The starting design was an 80-residue minibinder aimed at a DUF4406 domain-containing protein from Agathobaculum.

Target sequence, possibly a single domain: MKWIYICSPLRGDYEANTAAAIRYCREVAMQGDFPVAPHIYCPRFLDDTKLEERKRGMAIGAELLELCSEVHVYGDYISEGMQAEIRQAEALGIAVRYVRGGRA

Starting design: DDDFDEFERIFKEAKSGPGEKPDEVLPALEELVQEILGKLFSLFESGDEDAEDEAKEYMELLIDALKAIRKAKAIKKKKQ

Structure prediction before any mutation:
């Protein structure tokens, strides 16, 4: 069982992006792997406007990424936050895969 | 909550050995992180407003488990 870091958009259309991220997590789970998606639940339970909580959420995400075997990148637009995650994965030698949900 | 108490007990057992054994500690902590993340995802999906307080407890335990993993990896690296 591999740990798969879900790298996907959140800001913009938050509700649609959250629903898509949940779907990506289910797809990974159905393949028998473990999805890791802190970007969809950490901001719900940590306040990004408070410096300490923002740092804590970023630290959680970075620590979890280090434990993952692969990063799967979803979406046509790659945000600054997603680019940072991709750069971290590359620096750590963690495979980065760009996923197009069933077609493109 | 029964699940949180169980997870906390597992964490305390994993980290409390006087001579940490990374080969035993790391798999236990990684499994614990998986369980915590599964619980956080479930609480996130529920949309239950009461889930926020429970999720904060699991978030704190997650942070402690991740720190313990980092320490165990550092010990393993020094012993090589």
């Amino acid at each position: 069982m591999k740990w798969i870091y879900i790298c996907s958009p959140l800001r913009g259309d938050y509700e649609a992006n959250t629903a898509a991220a949940i779907r990506y997590c289910r797809e990974v789970a159905m393949q028998g792997d473990f999805p890791v998606a802190p970007h969809i639940y950490c901001p719900r339970f940590l306040d990004d406007t408070k410096l300490e909580e923002r740092k804590r959420g970023m630290a959680i995400g970075a620590e979890l990424l280090e434990l993952c075997s692969e990063v799967h990148v979803y979406g046509d637009y790659i945000s600054e936050g997603m680019q940072a995650e991709i750069r971290q994965a590359e620096a750590l030698g963690i495979a980065v895969r760009y996923v197009r949900g069933g077609r493109a | 909550d029964d699940d949180f108490d169980e997870f906390e007990r597992i964490f305390k057992e994993a980290k409390s050995g006087p001579g940490e054994k990374p080969d035993e500690v790391l798999p236990a902590l990684e499994e614990l992180v998986q369980e915590i993340l599964g619980k956080l995802f479930s609480l996130f999906e529920s949309g239950d407003e009461d889930a926020e307080d429970e999720a904060k407890e699991y978030m704190e335990l997650l942070i402690d488990a991740l720190k313990a993993i980092r320490k165990a990896k550092a010990i393993k690296k020094k012993k090589q």

Structures and outcomes here were all computed, so every ranking of binding is a prediction rather than a measurement.

The binder met the target with its second and third helices. On the second, Val33 and Gln34 rested against target Trp3, while Leu37, Leu40, Phe41 and Phe44 covered a largely hydrophobic surface including target Ile22, Phe34, Tyr41 and Phe45. On the third, Met59, Ile63, Leu66 and Ile69 ran from target Cys42 across to target Leu67. Salt bridges tied binder Glu45 to target Arg26, binder Glu60 to target Arg56, and binder Arg70 to target Glu63 and Glu66.

Each variant edited the running best, initially this design, and was compared with it.

## Positions 44 and 63

Changing Phe44 to Met and Ile63 to Glu gave a variant that ranked better and became the running best. On the second helix, flexible methionine kept the ring's contacts except for target Thr18. On the third, glutamate still lay against target Ile60 and now formed a salt bridge with target Arg56. That charge pairing plausibly helped, though the edits came together.

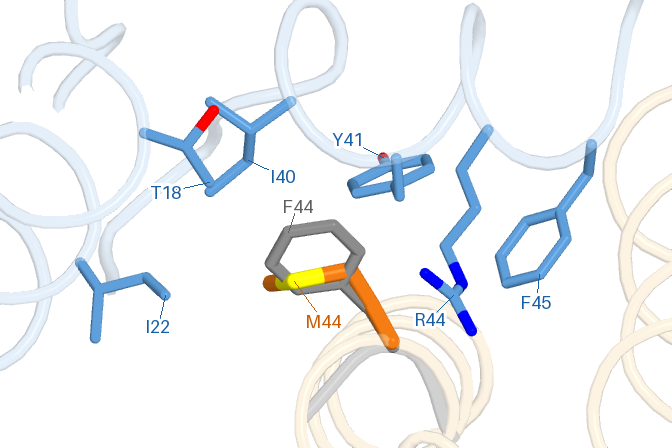
Phe44 to Met near target Ile22, Tyr41 and Phe45, with the old side chain gray, the new one orange and target residues blue. These views use one predicted model apiece and draw its polar contacts as dashes; the text goes by what most predictions agree on, which may be fewer bonds.

## Positions 52 and 73

With Glu52 to Asp and Lys73 to Arg, both on the third helix, the ranking stayed about the same. Aspartate remained against target Phe45 and added a salt bridge to target Arg44, while arginine, like lysine before it, only grazed the target. A new salt bridge did not guarantee progress, and neither edit was kept.

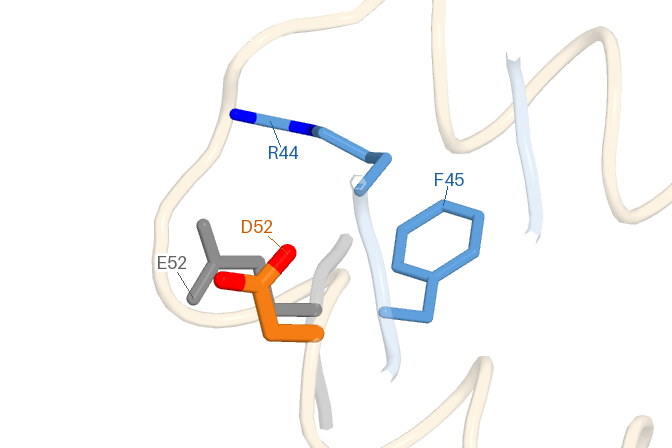
Glu52 to Asp, with target Arg44 and Phe45.

## Positions 55 and 63

Ala55 to Glu and Glu63 to Asp ranked worse. Both new side chains made salt bridges, to target Arg44 and Arg56 respectively, but the shorter aspartate no longer reached target Ile60. Binder Met44 also left target Phe45, and binder Met59 traded target Cys42 and Leu46 for Phe45 and Ile60. The disturbed packing may have outweighed the extra charge pair.

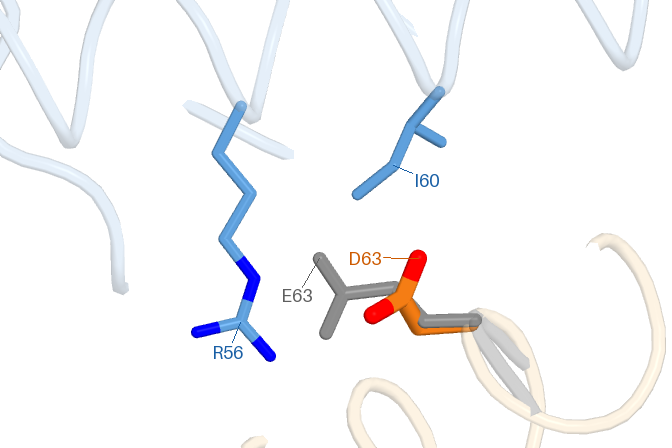
Glu63 to Asp beside target Arg56 and Ile60.

## Positions 52 and 63

The variant with Glu52 to Met and Glu63 to Lys also ranked worse. Methionine preserved the contact with target Phe45, but lysine found no lasting partner, probably because its positive charge suited target Arg56 poorly. Binder Glu60 took over that salt bridge, while the one between binder Glu45 and target Arg26 disappeared.

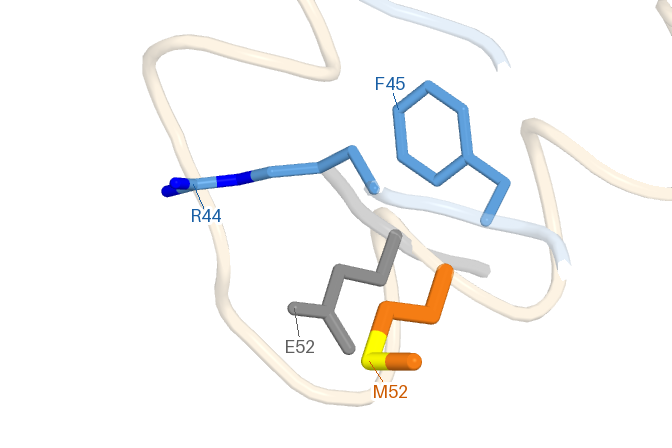
Glu52 to Met, shown with target Arg44 and Phe45.

## Positions 45 and 55

Glu45 to Gln together with Ala55 to Gly ranked better, and both were carried forward in the running best. Neutral glutamine replaced the salt bridge to target Arg26 with a hydrogen bond and settled against target Ile22. Glycine scarcely met target Phe45, but binder Lys56 and Met59 now contacted that ring. Removing the methyl group may have let them approach, though either edit could explain the gain.

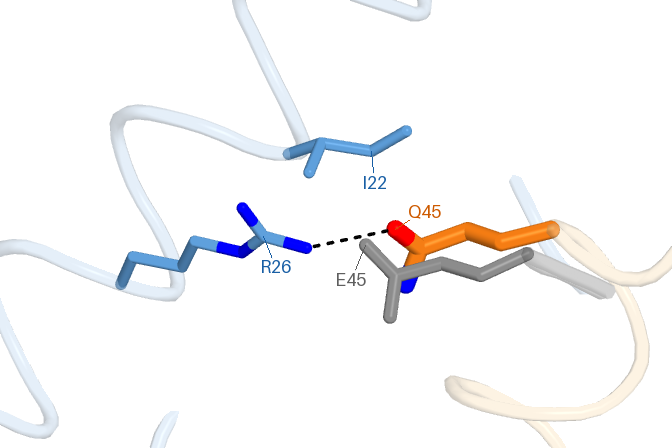
Glu45 to Gln next to target Ile22 and Arg26.

## Positions 30 and 34

Glu30 to Lys and Gln34 to Lys left the ranking essentially unchanged, so the running best stood. Lys30 leaned on target Trp3, which glutamate had only brushed. Lys34 kept target Trp3 and Phe34 and added Met1. Lysine's long hydrocarbon stem can lie along aromatic rings, but the extra contact brought no evident benefit.

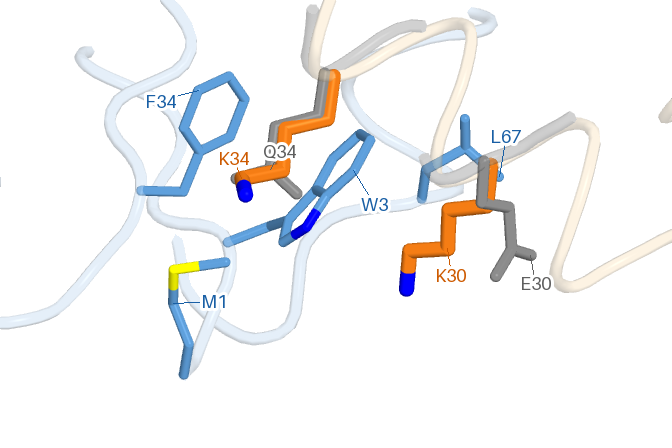
Gln34 to Lys and Glu30 to Lys, with target Met1, Trp3 and Phe34.

## Positions 34 and 52

Pairing Gln34 to Lys with Glu52 to Val made no real difference to the ranking. Lysine lay against target Trp3 and Phe34, as glutamine had. Position 52 was by now only marginally in contact with target Phe45, and valine remained peripheral too.

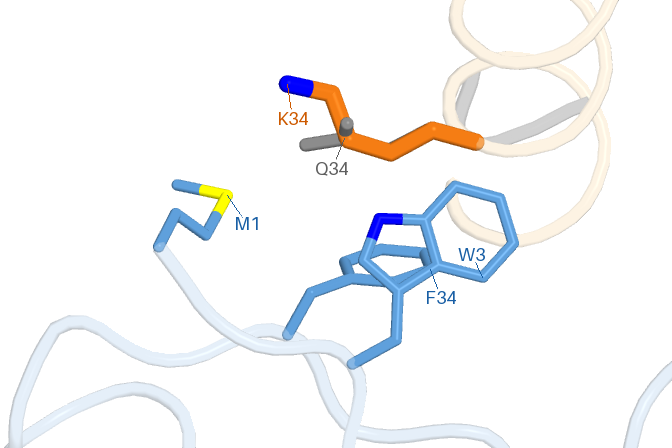
Gln34 to Lys by target Met1, Trp3 and Phe34.

## Positions 37 and 40

Leu37 to Arg and Leu40 to Asp ranked far worse. Leu37 had nestled among target Phe34, Val36, Tyr41 and Leu64, and Leu40 against target Tyr41 and Phase45's ring. The variant could not be placed reliably, so its contacts are unknown. Burying two charges on this hydrophobic surface would likely be costly, since both would have to shed water.

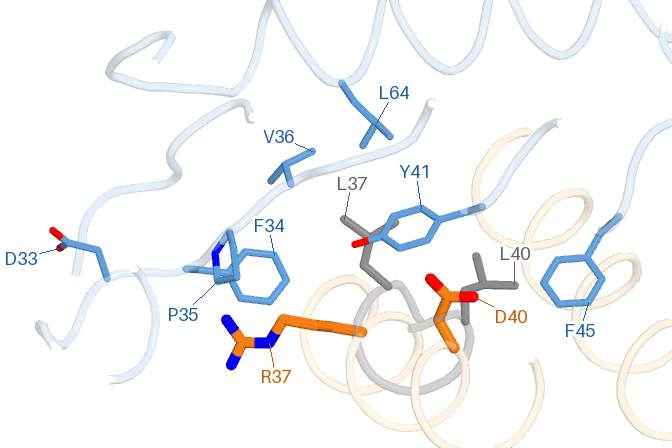
Leu37 to Arg and Leu40 to Asp, laid onto the earlier design's pose near target Phe34, Val36, Tyr41 and Phe45.

## Positions 44 and 63

Taking Met44 to Tyr and Glu63 to Leu produced a variant that ranked worse. Tyrosine reached target Thr18 but lost target Ile22 and the backbone hydrogen bond to target Arg44. Leucine covered target Arg56, Ala59 and Ile60, leaving the salt bridge to binder Glu60. Binder Gln45 also lost both its partners, so the bulkier, hydroxyl-bearing ring may have unsettled its neighborhood.

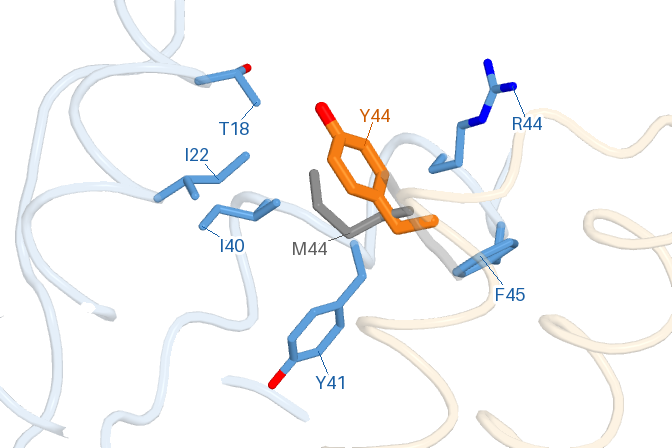
Met44 to Tyr among target Thr18, Ile22, Ile40, Arg44 and Phe45.

## Positions 41 and 63

Phe41 to Ala with Glu63 to Arg ranked worse. The phenylalanine had filled the space between target Ile22, Cys25 and Tyr41, whereas alanine hardly reached even the tyrosine. Arginine put a positive charge close to target Arg56, where there had been a salt bridge. Lost packing and repulsion could both have contributed.

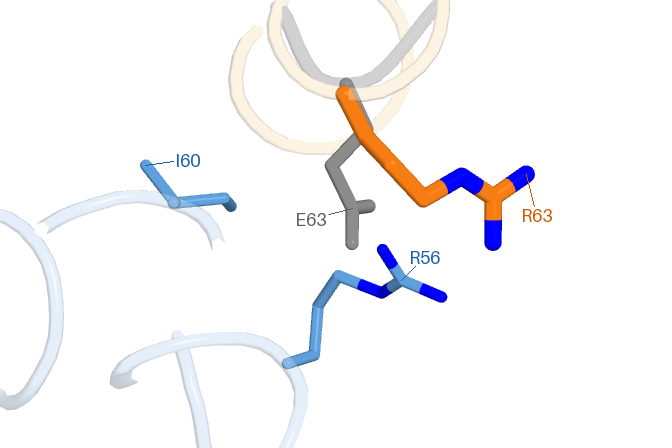
Glu63 to Arg, with target Arg56 and Ile60.

## Positions 63 and 66

When Glu63 went to Val and Leu66 to Tyr, the variant ranked far worse. Valine retained target Ile60 but not Arg56. Tyrosine abandoned leucine's contacts with target Ile60 and Leu64, meeting target Leu67 and hydrogen bonding to target Glu66 instead. The ring may have been too large for leucine's place, although valine's share of the drop is unknown.

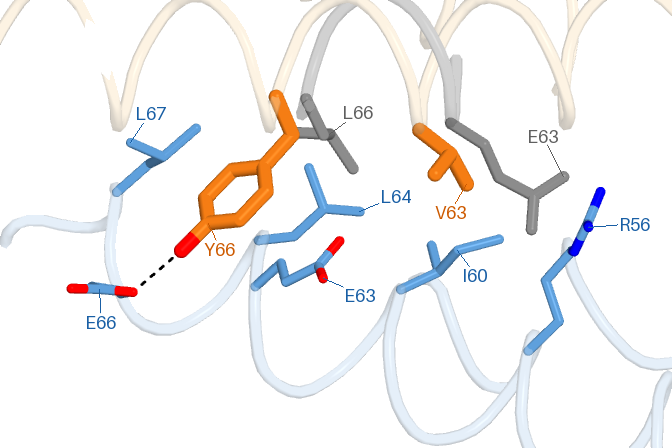
Leu66 to Tyr and Glu63 to Val, facing target Arg56, Ile60, Leu64, Glu66 and Leu67.

## Positions 44 and 46

Met44 to Phe and Ser46 to Trp ranked about level with the running best and were not kept. Phenylalanine gained target Thr18 and Tyr41 but gave up target Phe45 and the backbone hydrogen bond, apparently an even exchange. Tryptophan, in a binder loop where serine had just skimmed target Arg44, made no consistent contact.

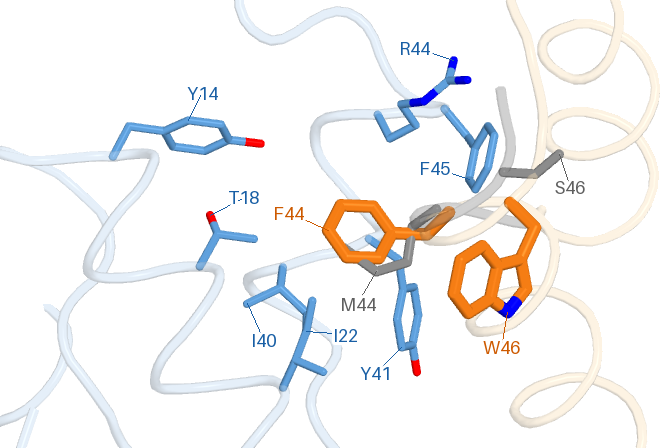
Met44 to Phe and Ser46 to Trp, with target Thr18, Ile22, Tyr41, Arg44 and Phe45.

## Positions 40 and 62

The combination of Leu40 to His and Leu62 to Arg ranked far worse. No dependable binding arrangement emerged. Leu40 had sat against target Tyr41 and Phe45, which probably suit leucine more than polar histidine. Leu62 had only fringed target Ile60, but a charge there might have disturbed the binder's own fold.

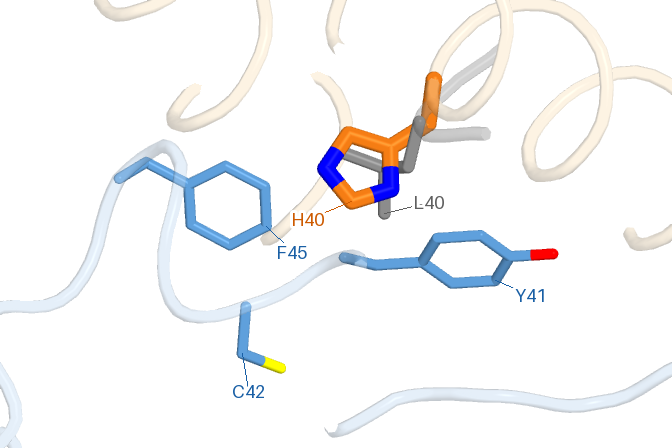
Leu40 to His near target Tyr41, Cys42 and Phe45.

## Positions 41 and 59

With Phe41 to Leu and Met59 to Gly, the design ranked worse. Leucine made only glancing contact with target Cys25, Ile40 and Tyr41, and missed Ile22. Glycine gave up methionine's hold on target Cys42, Phe45 and Leu46. Both edits removed hydrophobic bulk, probably leaving the interface underfilled.

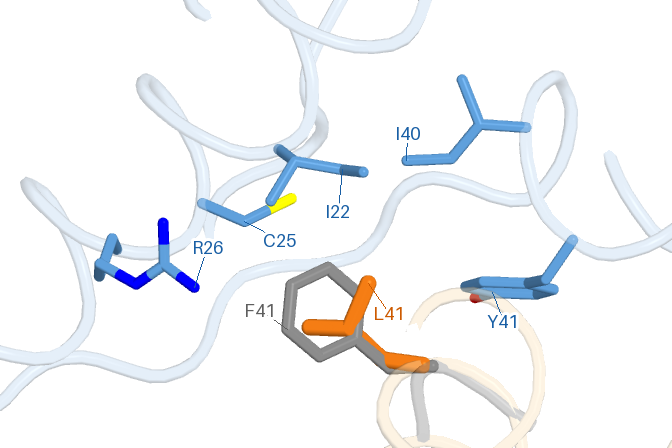
Phe41 to Leu among target Ile22, Cys25, Ile40 and Tyr41.

## Positions 34 and 44

Gln34 to Lys plus Met44 to Phe ranked about the same, leaving the running best in place. Lysine again added target Met1, phenylalanine again added target Thr18 and Tyr41, and binder Leu43 and Ser46 gained backbone hydrogen bonds to target Arg44. Against that, binder Phe41 lost target Tyr41 and binder Gln45 lost its hydrogen bond. Methionine and phenylalanine seemed comparable here.

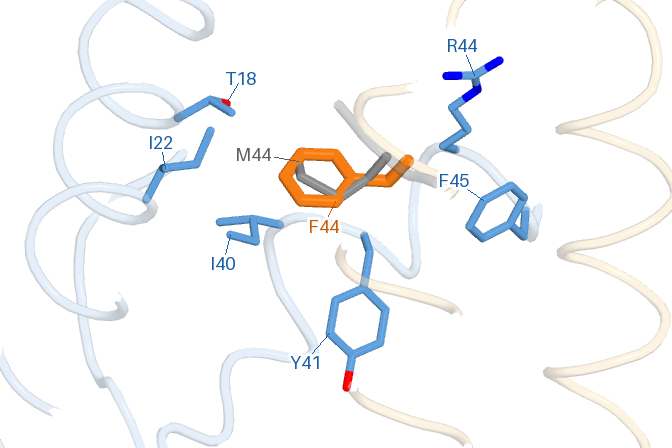
Met44 to Phe beside target Thr18, Ile22, Ile40, Tyr41 and Phe45.

## Positions 34 and 63

The ranking hardly moved with Gln34 to Lys and Glu63 to Tyr, and neither was adopted. Lysine lay across target Met1, Trp3 and Phe34. Tyrosine kept contact with target Arg56 and Ile60 but could not form the salt bridge. Aromatic rings can interact favorably with arginine, which may have compensated.

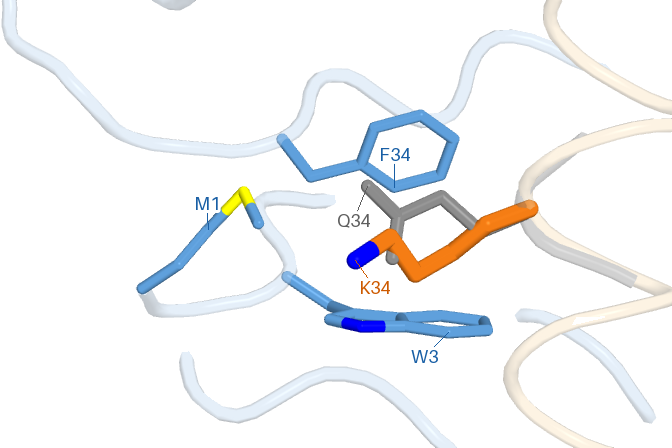
Gln34 to Lys, with target Met1, Trp3 and Phe34.

## Positions 41 and 56

Phe41 to Tyr and Lys56 to Arg ranked far worse. The variant's position on the target was too uncertain to read contacts from. Phe41 had sat among target Ile22, Cys25 and Tyr41, where an added hydroxyl might lack room or a partner. Lys56 had rested on target Phe45, and the bulkier arginine could also have contributed.

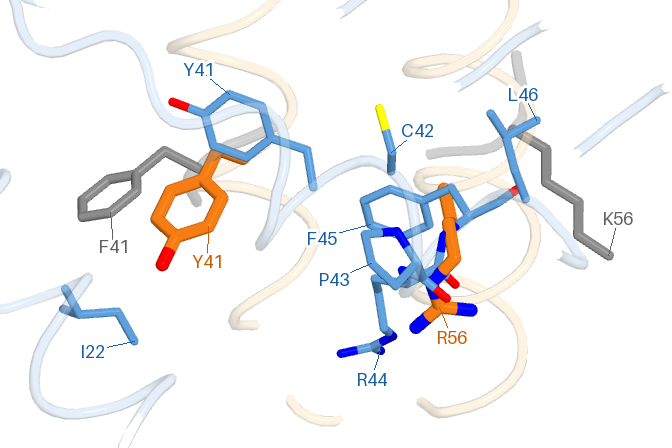
Phe41 to Tyr and Lys56 to Arg, laid onto the earlier design's pose near target Ile22, Tyr41 and Phe45.

## What this target wants

The best design overall carried Phe44 to Met, Glu45 to Gln, Ala55 to Gly and Ile63 to Glu. It ranked better than the start, with a confidently predicted interface.

Final design: DDDFDEFERIFKEAKSGPGEKPDEVLPALEELVQEILGKLFSLMQSGDEDAEDEGKEYMELLEDALKAIRKAKAIKKKKQ

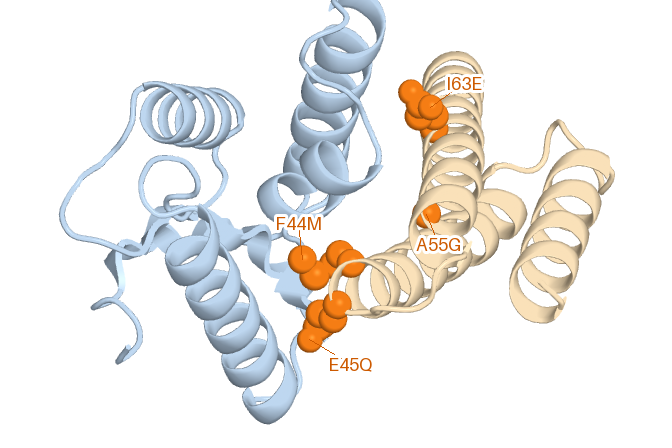
The whole final complex, with the target pale blue, the binder pale orange and side chains that differ from the start as orange spheres.

Because edits came in pairs, preferences at single positions remain inferences. The predictions favor a well-fitted hydrophobic center: binder Leu37 and Leu40 around target Tyr41, binder Phe41 against target Ile22 and Cys25, binder Met59 by target Cys42 and Phe45, and binder Leu66 against target Ile60 and Leu64. Position 44 accepted methionine or phenylalanine.

Around that center, they favor glutamine at 45 together with glycine at 55, and at 63 a side chain spanning target Arg56 and Ile60. Glutamate or tyrosine served there, while variants with leucine, shorter side chains or positive charges ranked worse.

The predictions argue against charged or polar residues at 37 and 40, shrinking 41 or 59, and tyrosine at 41, 44 or 66. Extra contacts at 30, 34 and 52 brought no predicted gain, so preserving the central fit came first.